Scientist: The target is a cysteine proteinase inhibitor from Mesangiospermae: MAEANGERPARKLGGVRDAPAGRENDLEAIELARFAIAEHNSKTNAMLEFERLVKVRQQVVAGTMHHFTVEVKEAGGAKKLYEAKVWEKVWENFKQLQSFEPVGDAAAA

The starting antibody Fv, with heavy chain (HC) and light chain (LC) each numbered sequentially, is: VH: EVKLEESGGGLVQPGGSMKLSCVASGFTLNKVAINWVRQSPEKGLEWVAEIQIYFYGDVTYYAESVKGRFTISSDKSKRSVYLQMNNLRAEDTGIYFCSLMNKSSGYWGQGTLVTVSS VL: QAVVTQESALTTSPGETVTLTCRSSTGAITTSNVANWVQEKPDHLFTGLIGGISNRTPGVPARFSGSLIGDKAALTITGAQTDDEAIYFCALRTEFYWVFGGGTKLTVL

Computed backbone of the complex, before any changes:
Amino acid sequence: MAEANGERPARKLGGVRDAPAGRENDLEAIELARFAIAEHNSKTNAMLEFERLVKVRQQVVAGTMHHFTVEVKEAGGAKKLYEAKVWEKVWENFKQLQSFEPVGDAAAA
Amino acid sequence: EVKLEESGGGLVQPGGSMKLSCVASGFTLNKVAINWVRQSPEKGLEWVAEIQIYFYGDVTYYAESVKGRFTISSDKSKRSVYLQMNNLRAEDTGIYFCSLMNKSSGYWGQGTLVTVSS
Amino acid sequence: QAVVTQESALTTSPGETVTLTCRSSTGAITTSNVANWVQEKPDHLFTGLIGGISNRTPGVPARFSGSLIGDKAALTITGAQTDDEAIYFCALRTEFYWVFGGGTKLTVL
């Protein structure tokens, strides 16, 4: 067994945590959210348009798992909420969309 | 030009505390991983701690030999990374380097000597 | 825990080509790994040479190159110079941290 007590991946301790208030307005957070939408569109031939970043959360992994709740406009104009997970490893200039799943309709405008 | 400059080393008694600083220039201290690495005759190069600096929060990792005693932190406004060392032991003696290592490059500071001796 | 193994010492002559190797106890080093090379000269002067197997740090002379040879990372000095006499460390990125080899002392006679 690796170092005998391999439970120290401890990387899921604490789970997903909210970012400090106001981070959904952070330009760098918004850039990552736009990356997630662009990756989803490319993979699925979708035409989702970024509307706003609703919530930012963080999960400690090897690097970080960014959790974004984004509001998008679908083809046809409907607004929907999606949860995007973006995995980033800064020492290798790596980022990857891990999932992009609907979570419900956007709040009324 | 990327530069890293360590400071804060010196002589300290066992059980004492010391804070090291690393001032970074030539790059933005965001979306990077900065490491403290120490060198001693007995152990060669030994990784000590890493801070991954993100726009909304930092992720930190520690060698088992320093966990609970050392704390790595950053101050983006001062372009600085710190290593707070508490409850120092003779085995912590060494030259401490601040390093930016990634898959494209490696940058190292000049080092700062920490001597833990009675 | 991973152990990184390097030759303890090598000797070469000015103008010669010399190759240093770096081996991981956890398995083959591949293009999916990050392995860096660092040069130490007297008075503890460290210079990062190679990042991520083969990428030369800006400003590093072209005679230094990184590669994979079989299951090992390799540093090749093409046309060694007398001031290349130094200790060379391999640093391997694990999932969460860096592991350094013991270093190879290169003598240039």
């Amino acid at each position: 067994m690796a170092e005998a007590n391999g439970e120290r991946p401890a990387r899921k301790l604490g789970g997903v945590r909210d970012a400090p208030a106001g981070r959904e307005n952070d330009l760098e957070a918004i850039e990552l959210a736009r990356f997630a939408i662009a990756e989803h569109n490319s993979k699925t031939n979708a035409m989702l348009e970024f509307e706003r970043l609703v919530k930012v959360r963080q999960q400690v992994v090897a690097g970080t798992m960014h959790h974004f709740t984004v509001e998008v406009k679908e083809a046809g104009g409907a607004k929907k909420l999606y949860e995007a997970k973006v995995w980033e490893k800064v020492w290798e200039n790596f980022k990857q969309l891990q999932s992009f799943e609907p979570v419900g309709d956007a709040a009324a405008a | 030009e990327v530069k890293l400059e360590e400071s804060g080393g010196g002589l300290v008694q066992p059980g004492g505390s010391m804070k090291l600083s690393c001032v970074a220039s030539g790059f933005t201290l965001n979306k990077v991983a900065i490491n403290w690495v120490r060198q001693s005759p007995e152990k060669g190069l030994e990784w000590v701690a890493e801070i991954q600096i993100y726009f909304y929060g930092d992720v930190t990792y520690y060698a088992e030999s320093v966990k609970g005693r050392f704390t790595i932190s950053s101050d983006k406004s001062k372009r600085s990374v710190y290593l707070q060392m508490n409850n120092l032991r003779a085995e912590d003696t060494g030259i401490y380097f601040c390093s930016l290592m990634n898959k494209s490059s490696g940058y190292w500071g000049q080092g700062t000597l920490v001597t833990v001796s009675s | 825990q991973a152990v990184v193994t390097q030759e303890s010492a090598l000797t070469t002559s000015p103008g010669e080509t010399v190759t240093l190797t770096c081996r991981s106890s956890t398995g083959a080093i591949t293009t999916s790994n990050v392995a860096n090379w660092v040069q130490e000269k007297p008075d503890h002067l460290f210079t990062g040479l190679i990042g991520g197997i083969s990428n030369r740090t800006p400003g590093v002379p072209a005679r230094f190159s990184g590669s994979l040879i079989g299951d090992k990372a390799a540093l090749t000095i093409t046309g060694a110079q007398t001031d290349d006499e130094a200790i060379y460390f391999c640093a391997l990125r694990t999932e969460f941290y860096w592991v350094f080899g013991g270093g190879t002392k290169l003598t240039v006679l």

Colleague: The structures and binding effects, however plausible, are computed rather than measured.

Scientist: With HC Y54V, is binding tightened or loosened?

Colleague: Seemingly neither, in the prediction. This CDR-H2 tyrosine rests against target T64, H66 and V90, whereas valine only grazes Q58 and T64. The ring appears dispensable here, but the parent stays.

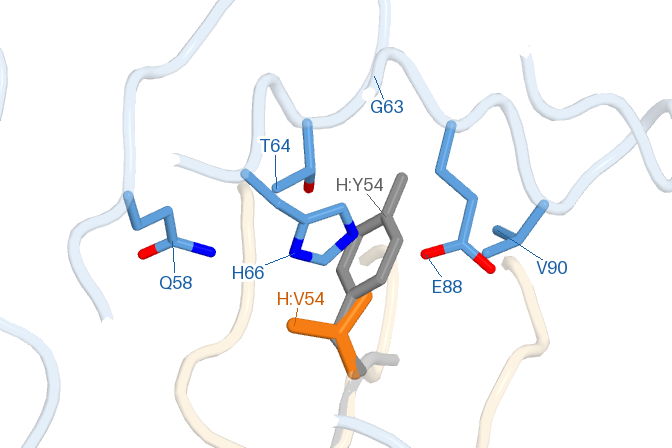
HC Y54V near target T64, H66 and V90, with the old side chain gray, the new one orange and target residues blue. Each close-up shows one of several predicted models, with close polar atoms joined by dashes; the discussion ignores those that don't recur across predictions.

Scientist: Could HC V32I boost affinity?

Colleague: No, predicted binding stays level. In CDR-H1, both side chains just brush target V90, so the extra carbon adds no contact. We keep valine.

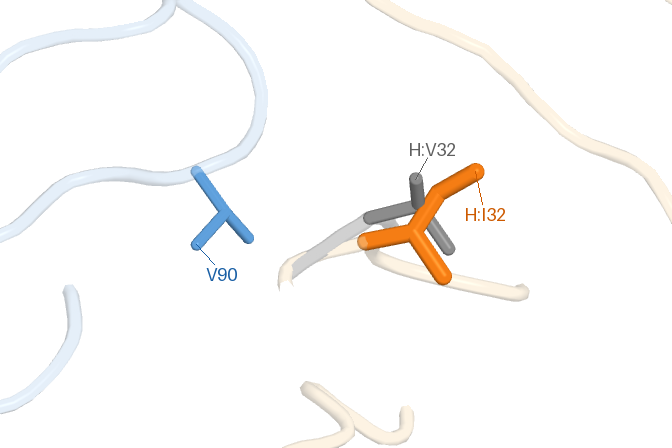
HC V32I beside target V90.

Scientist: Does HC Y54A make the association less stable?

Colleague: Yes, it is predicted to be less stable. Tyrosine's packing against target T64, H66 and V90 gives way to a mutant with no reliable docking position. Since valine is tolerated, this site may need some bulk, more than a methyl group supplies.

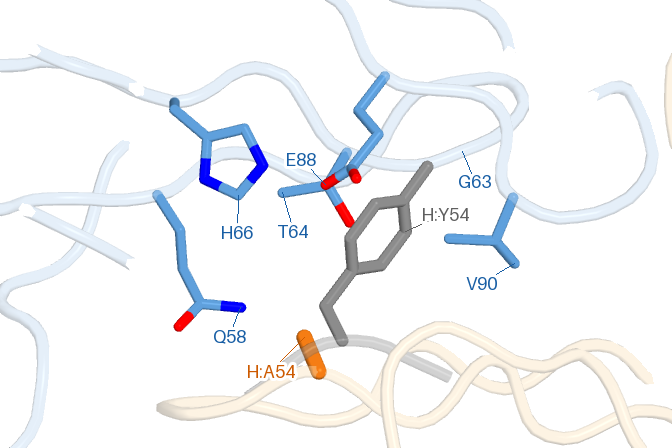
HC Y54A with target T64, H66 and V90.

Scientist: Consider HC F55R. Does it raise, lower or preserve binding?

Colleague: It lowers predicted binding. The CDR-H2 phenylalanine lies against E28 and A29 on a target helix, while the arginine mutant's placement is uncertain. Arginine could in principle pair with E28, but a flat, nonpolar face probably suits this surface better.

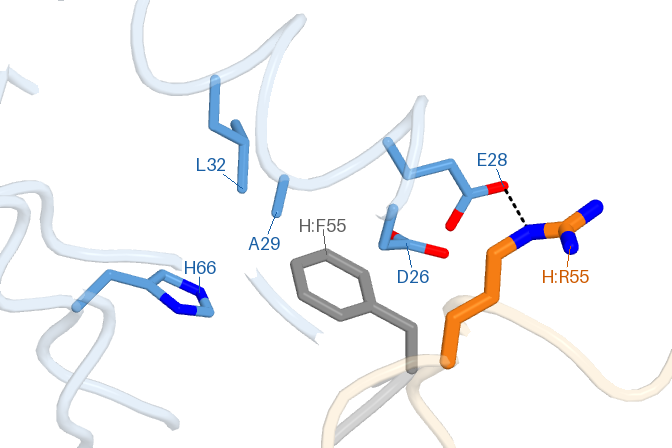
HC F55R near target E28, A29 and L32.

Scientist: Does LC V34K tighten or loosen binding?

Colleague: It loosens it greatly, by the look of the model. Valine in CDR-L1 packs against target E92. Lysine might seem a natural partner for that glutamate, but no dependable complex emerges, so the cause is unclear. Nearby opposite charges don't guarantee a gain.

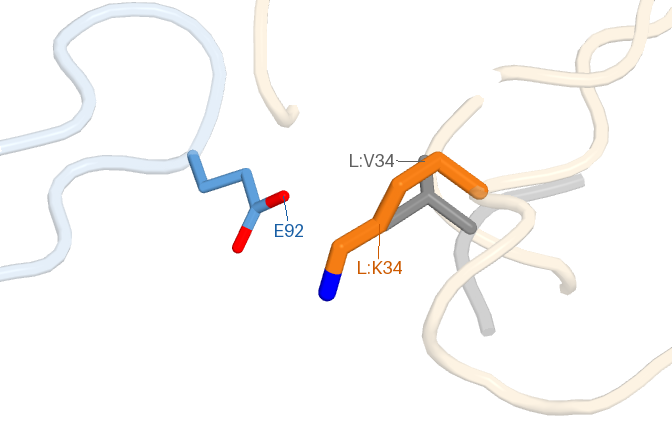
LC V34K beside target E92.

Scientist: Could HC Y54D with HC Y56P boost affinity?

Colleague: No, predicted affinity falls sharply. Besides the packing of HC Y54, the parent has HC Y56 touching target A19, R23, V56, Q58 and H66, and hydrogen-bonding to that histidine. The mutant cannot be placed with confidence. Removing both rings, adding a charge or constraining CDR-H2 with proline could each contribute.

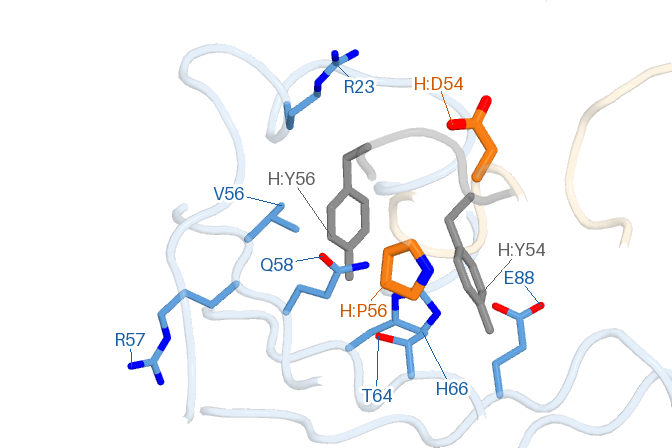
HC Y54D and Y56P laid onto the parent's pose, near target R23, Q58, T64 and H66.

Scientist: Do HC F55Y and LC R93F together make the association less stable?

Colleague: Yes, far less stable, as modelled. In the parent, HC F55 meets target E28 and A29, and LC R93 in CDR-L3 lies against target W91. The mutant's binding position is unresolved. Burying a hydroxyl may be costly, as may losing arginine's contact with the tryptophan, but neither change is isolated.

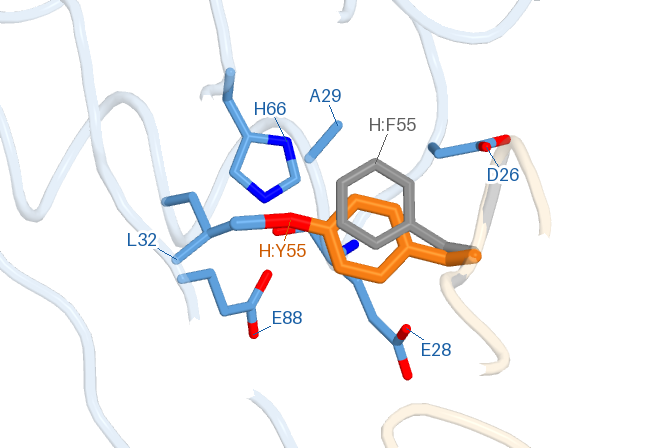
HC F55Y near target E28, A29 and L32.

Scientist: Consider HC G57L. What happens to binding?

Colleague: Predicted binding rises. Glycine in CDR-H2 scarcely reaches target Q58. Leucine packs against that strand residue and against P20 in a target loop, and adds a backbone hydrogen bond to Q58. It seems to fill vacant space between loop and strand. This mutant becomes the parent.

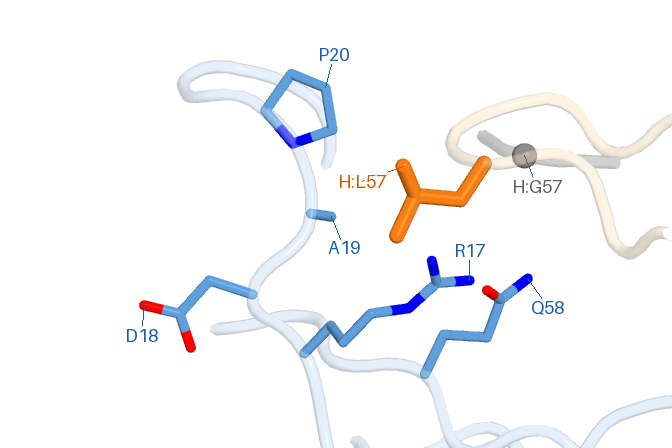
HC G57L with target P20 and Q58.

Scientist: With HC L29F and HC F55W, is binding tightened or loosened?

Colleague: Tightened, the prediction suggests. HC position 29, in CDR-H1, makes no lasting target contact with either residue. At HC 55, phenylalanine now covers target D26, E28, A29 and L32. Tryptophan keeps these and reaches H66, though a backbone hydrogen bond to R23 goes. HC D58 also gains a backbone hydrogen bond to target R17, while HC Y54 leaves target E88. The larger ring is a plausible cause, but HC F29 could help by shaping its loop. Both carry forward.

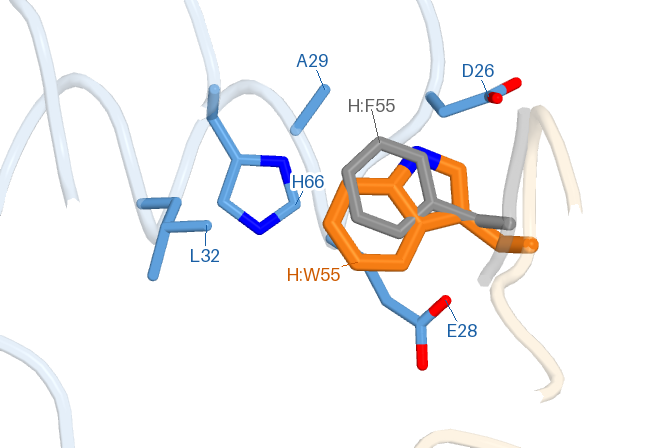
HC F55W with target D26, E28, A29, L32 and H66.

Scientist: Could HC W55Q with HC L57G boost affinity?

Colleague: No, a large drop is expected. Glutamine gives up tryptophan's broad packing, leaving a backbone hydrogen bond to target R23. Glycine retains the backbone bond to target Q58 but loses leucine's packing on R17, P20 and Q58. HC Y54 gains a hydrogen bond to target E88 as HC K31 loses its packing there. Hydrogen bonds apparently cannot replace so much buried surface.

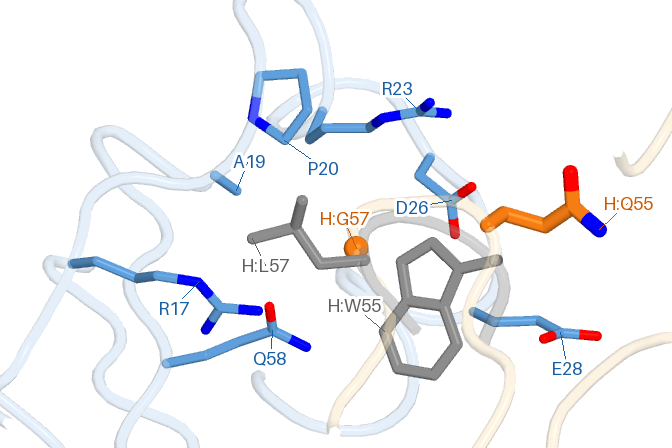
HC W55Q and L57G near target R17, P20, R23, E28 and Q58.

Scientist: Do HC Y54I and HC Y56V make the association less stable?

Colleague: Yes, computed stability falls. Of the tyrosines' contacts, isoleucine keeps only target T64 and valine only target A19, so the hydrogen bond to H66 disappears. HC W55 picks up target R23, but HC D58 loses its bond to R17. The earlier tolerance of HC Y54V points toward position 56, though that is an inference from a different parent.

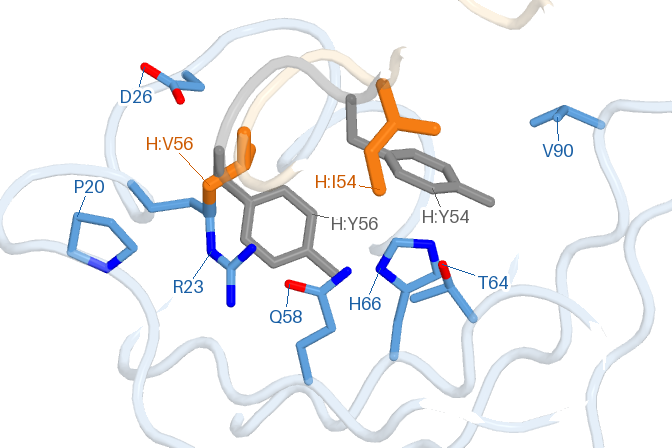
HC Y54I and Y56V near target R23, Q58, T64 and H66.

Scientist: Consider HC N102T. Does it raise, lower or preserve binding?

Colleague: It preserves it, in the model. The CDR-H3 asparagine packs against target W91, which threonine only skims, and HC K31 loses its packing on target E88. Those contacts seem to matter little, and the parent stays.

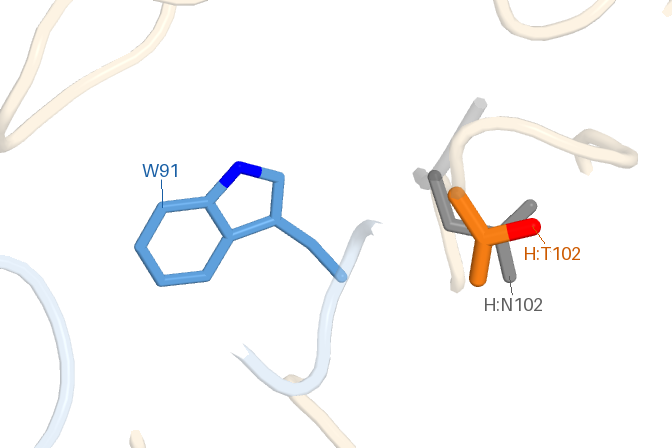
HC N102T beside target W91.

Scientist: Do HC Y56L and HC L57I tighten or loosen binding?

Colleague: They loosen predicted binding markedly. Leucine at 56 keeps target R23 and V56 but loses A19, Q58 and the hydrogen bond to H66. Isoleucine at 57 holds target Q58 but misses R17 and P20. HC D58 also loses its bond to target R17, and new hydrogen bonds from HC Y54 and W55 don't compensate. Both replacements are hydrophobic, so shape and reach probably matter too.

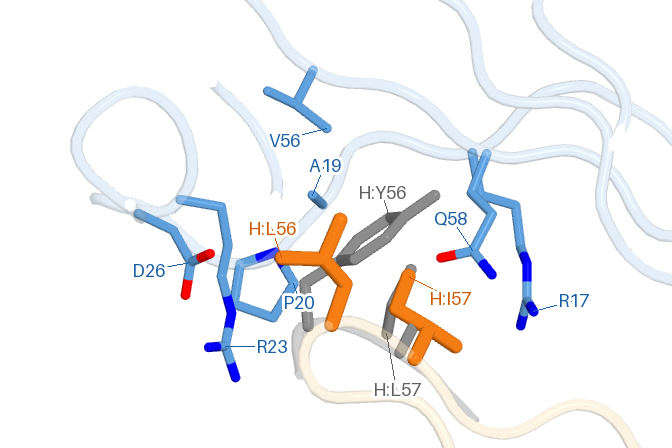
HC Y56L and L57I near target R17, P20, R23, V56 and Q58.

Scientist: Could HC K31R boost affinity?

Colleague: Yes, the prediction says it likely does. The CDR-H1 lysine packs against target E88 and forms a salt bridge with it. Arginine keeps the bridge and packs against target L32 instead. HC W55 also reaches target F68 and HC Y54 hydrogen-bonds to T64, although HC Y61 loses target L13. The broader guanidinium group may span the helix and strand well enough to outweigh the nearby positive charge of target K95. This is the new parent.

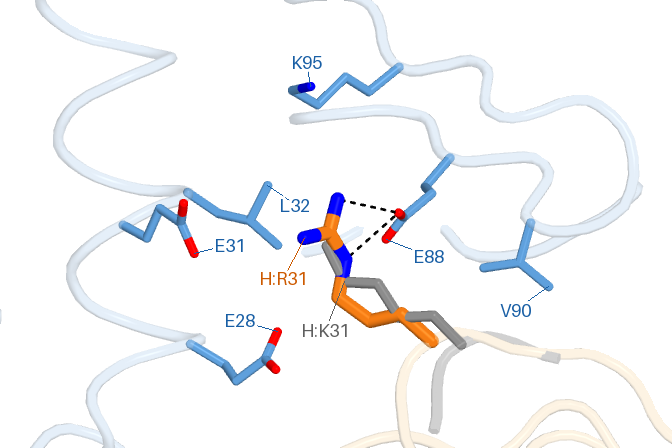
HC K31R with target L32, E88 and K95.

Scientist: Does HC S104N make the association less stable?

Colleague: No, modelled stability is about the same. The CDR-H3 serine has no consistent target contact, and asparagine just grazes target N93. HC K103 gains a hydrogen bond to the backbone of target E92, without evident benefit. We keep serine.

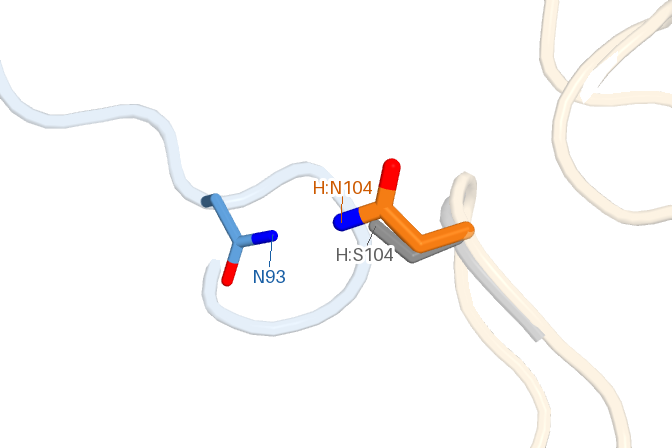
HC S104N near target N93.

Scientist: Consider HC D58P. What happens to binding?

Colleague: Predicted binding drops steeply. The CDR-H2 aspartate makes a backbone hydrogen bond to target R17, which proline hardly touches. Its neighbors suffer too: HC W55, Y56 and L57 lose target F68, R23 and P20, respectively. Proline lacks a backbone NH and restricts the chain, so it may distort the whole loop.

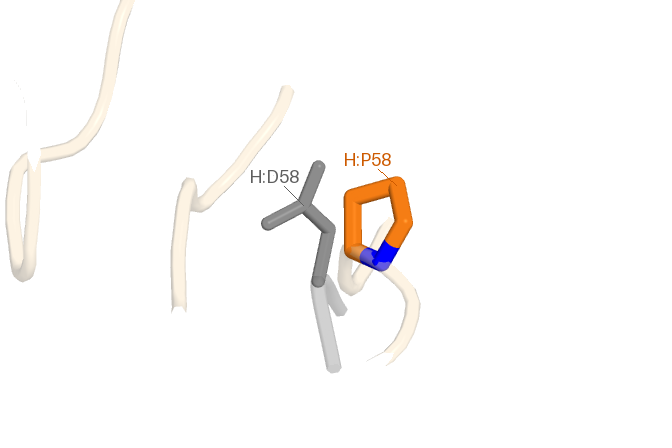
HC D58P, with no target residue close enough to be drawn.

Scientist: Which design is best overall?

Colleague: The one carrying HC L29F, K31R, F55W and G57L. It is predicted to bind far better than the start, with a confidently modelled interface: VH: EVKLEESGGGLVQPGGSMKLSCVASGFTFNRVAINWVRQSPEKGLEWVAEIQIYWYLDVTYYAESVKGRFTISSDKSKRSVYLQMNNLRAEDTGIYFCSLMNKSSGYWGQGTLVTVSS VL: QAVVTQESALTTSPGETVTLTCRSSTGAITTSNVANWVQEKPDHLFTGLIGGISNRTPGVPARFSGSLIGDKAALTITGAQTDDEAIYFCALRTEFYWVFGGGTKLTVL

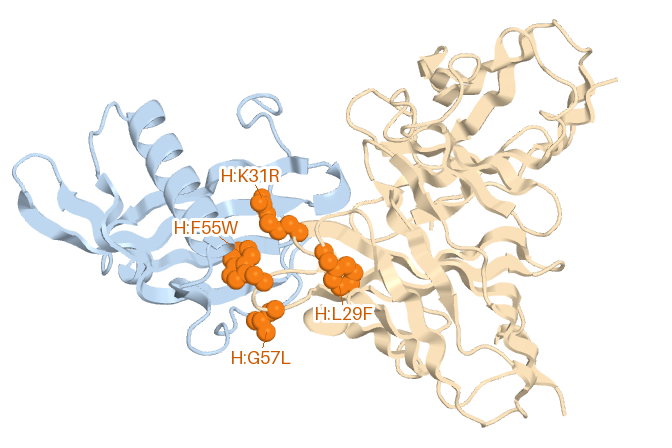
The final complex, with the target pale blue, the binder pale orange and side chains that differ from the start as orange spheres.

Scientist: So what does this target want from a binder?

Colleague: The predictions favor broad, well-shaped packing from CDR-H2. That means a large aromatic at HC 55 over target E28, A29 and L32, tyrosine at HC 56 hydrogen-bonding to H66, and leucine at HC 57 against P20 and Q58. HC 54 seems to need some bulk, though not necessarily a ring. In CDR-H1, arginine at HC 31 is favored for pairing with target E88 while touching L32.

Around target W91 and E92, the favored design keeps HC K103 and LC V34 and R93, while LC E95 and F96 meet target R11 and A62. The conservative swaps at HC 32, 102 and 104 make little difference.

The predictions argue against alanine at HC 54, arginine at HC 55, proline at HC 58 and lysine at LC 34. Every mutant replacing HC Y56 also fares worse, though each carries a second mutation.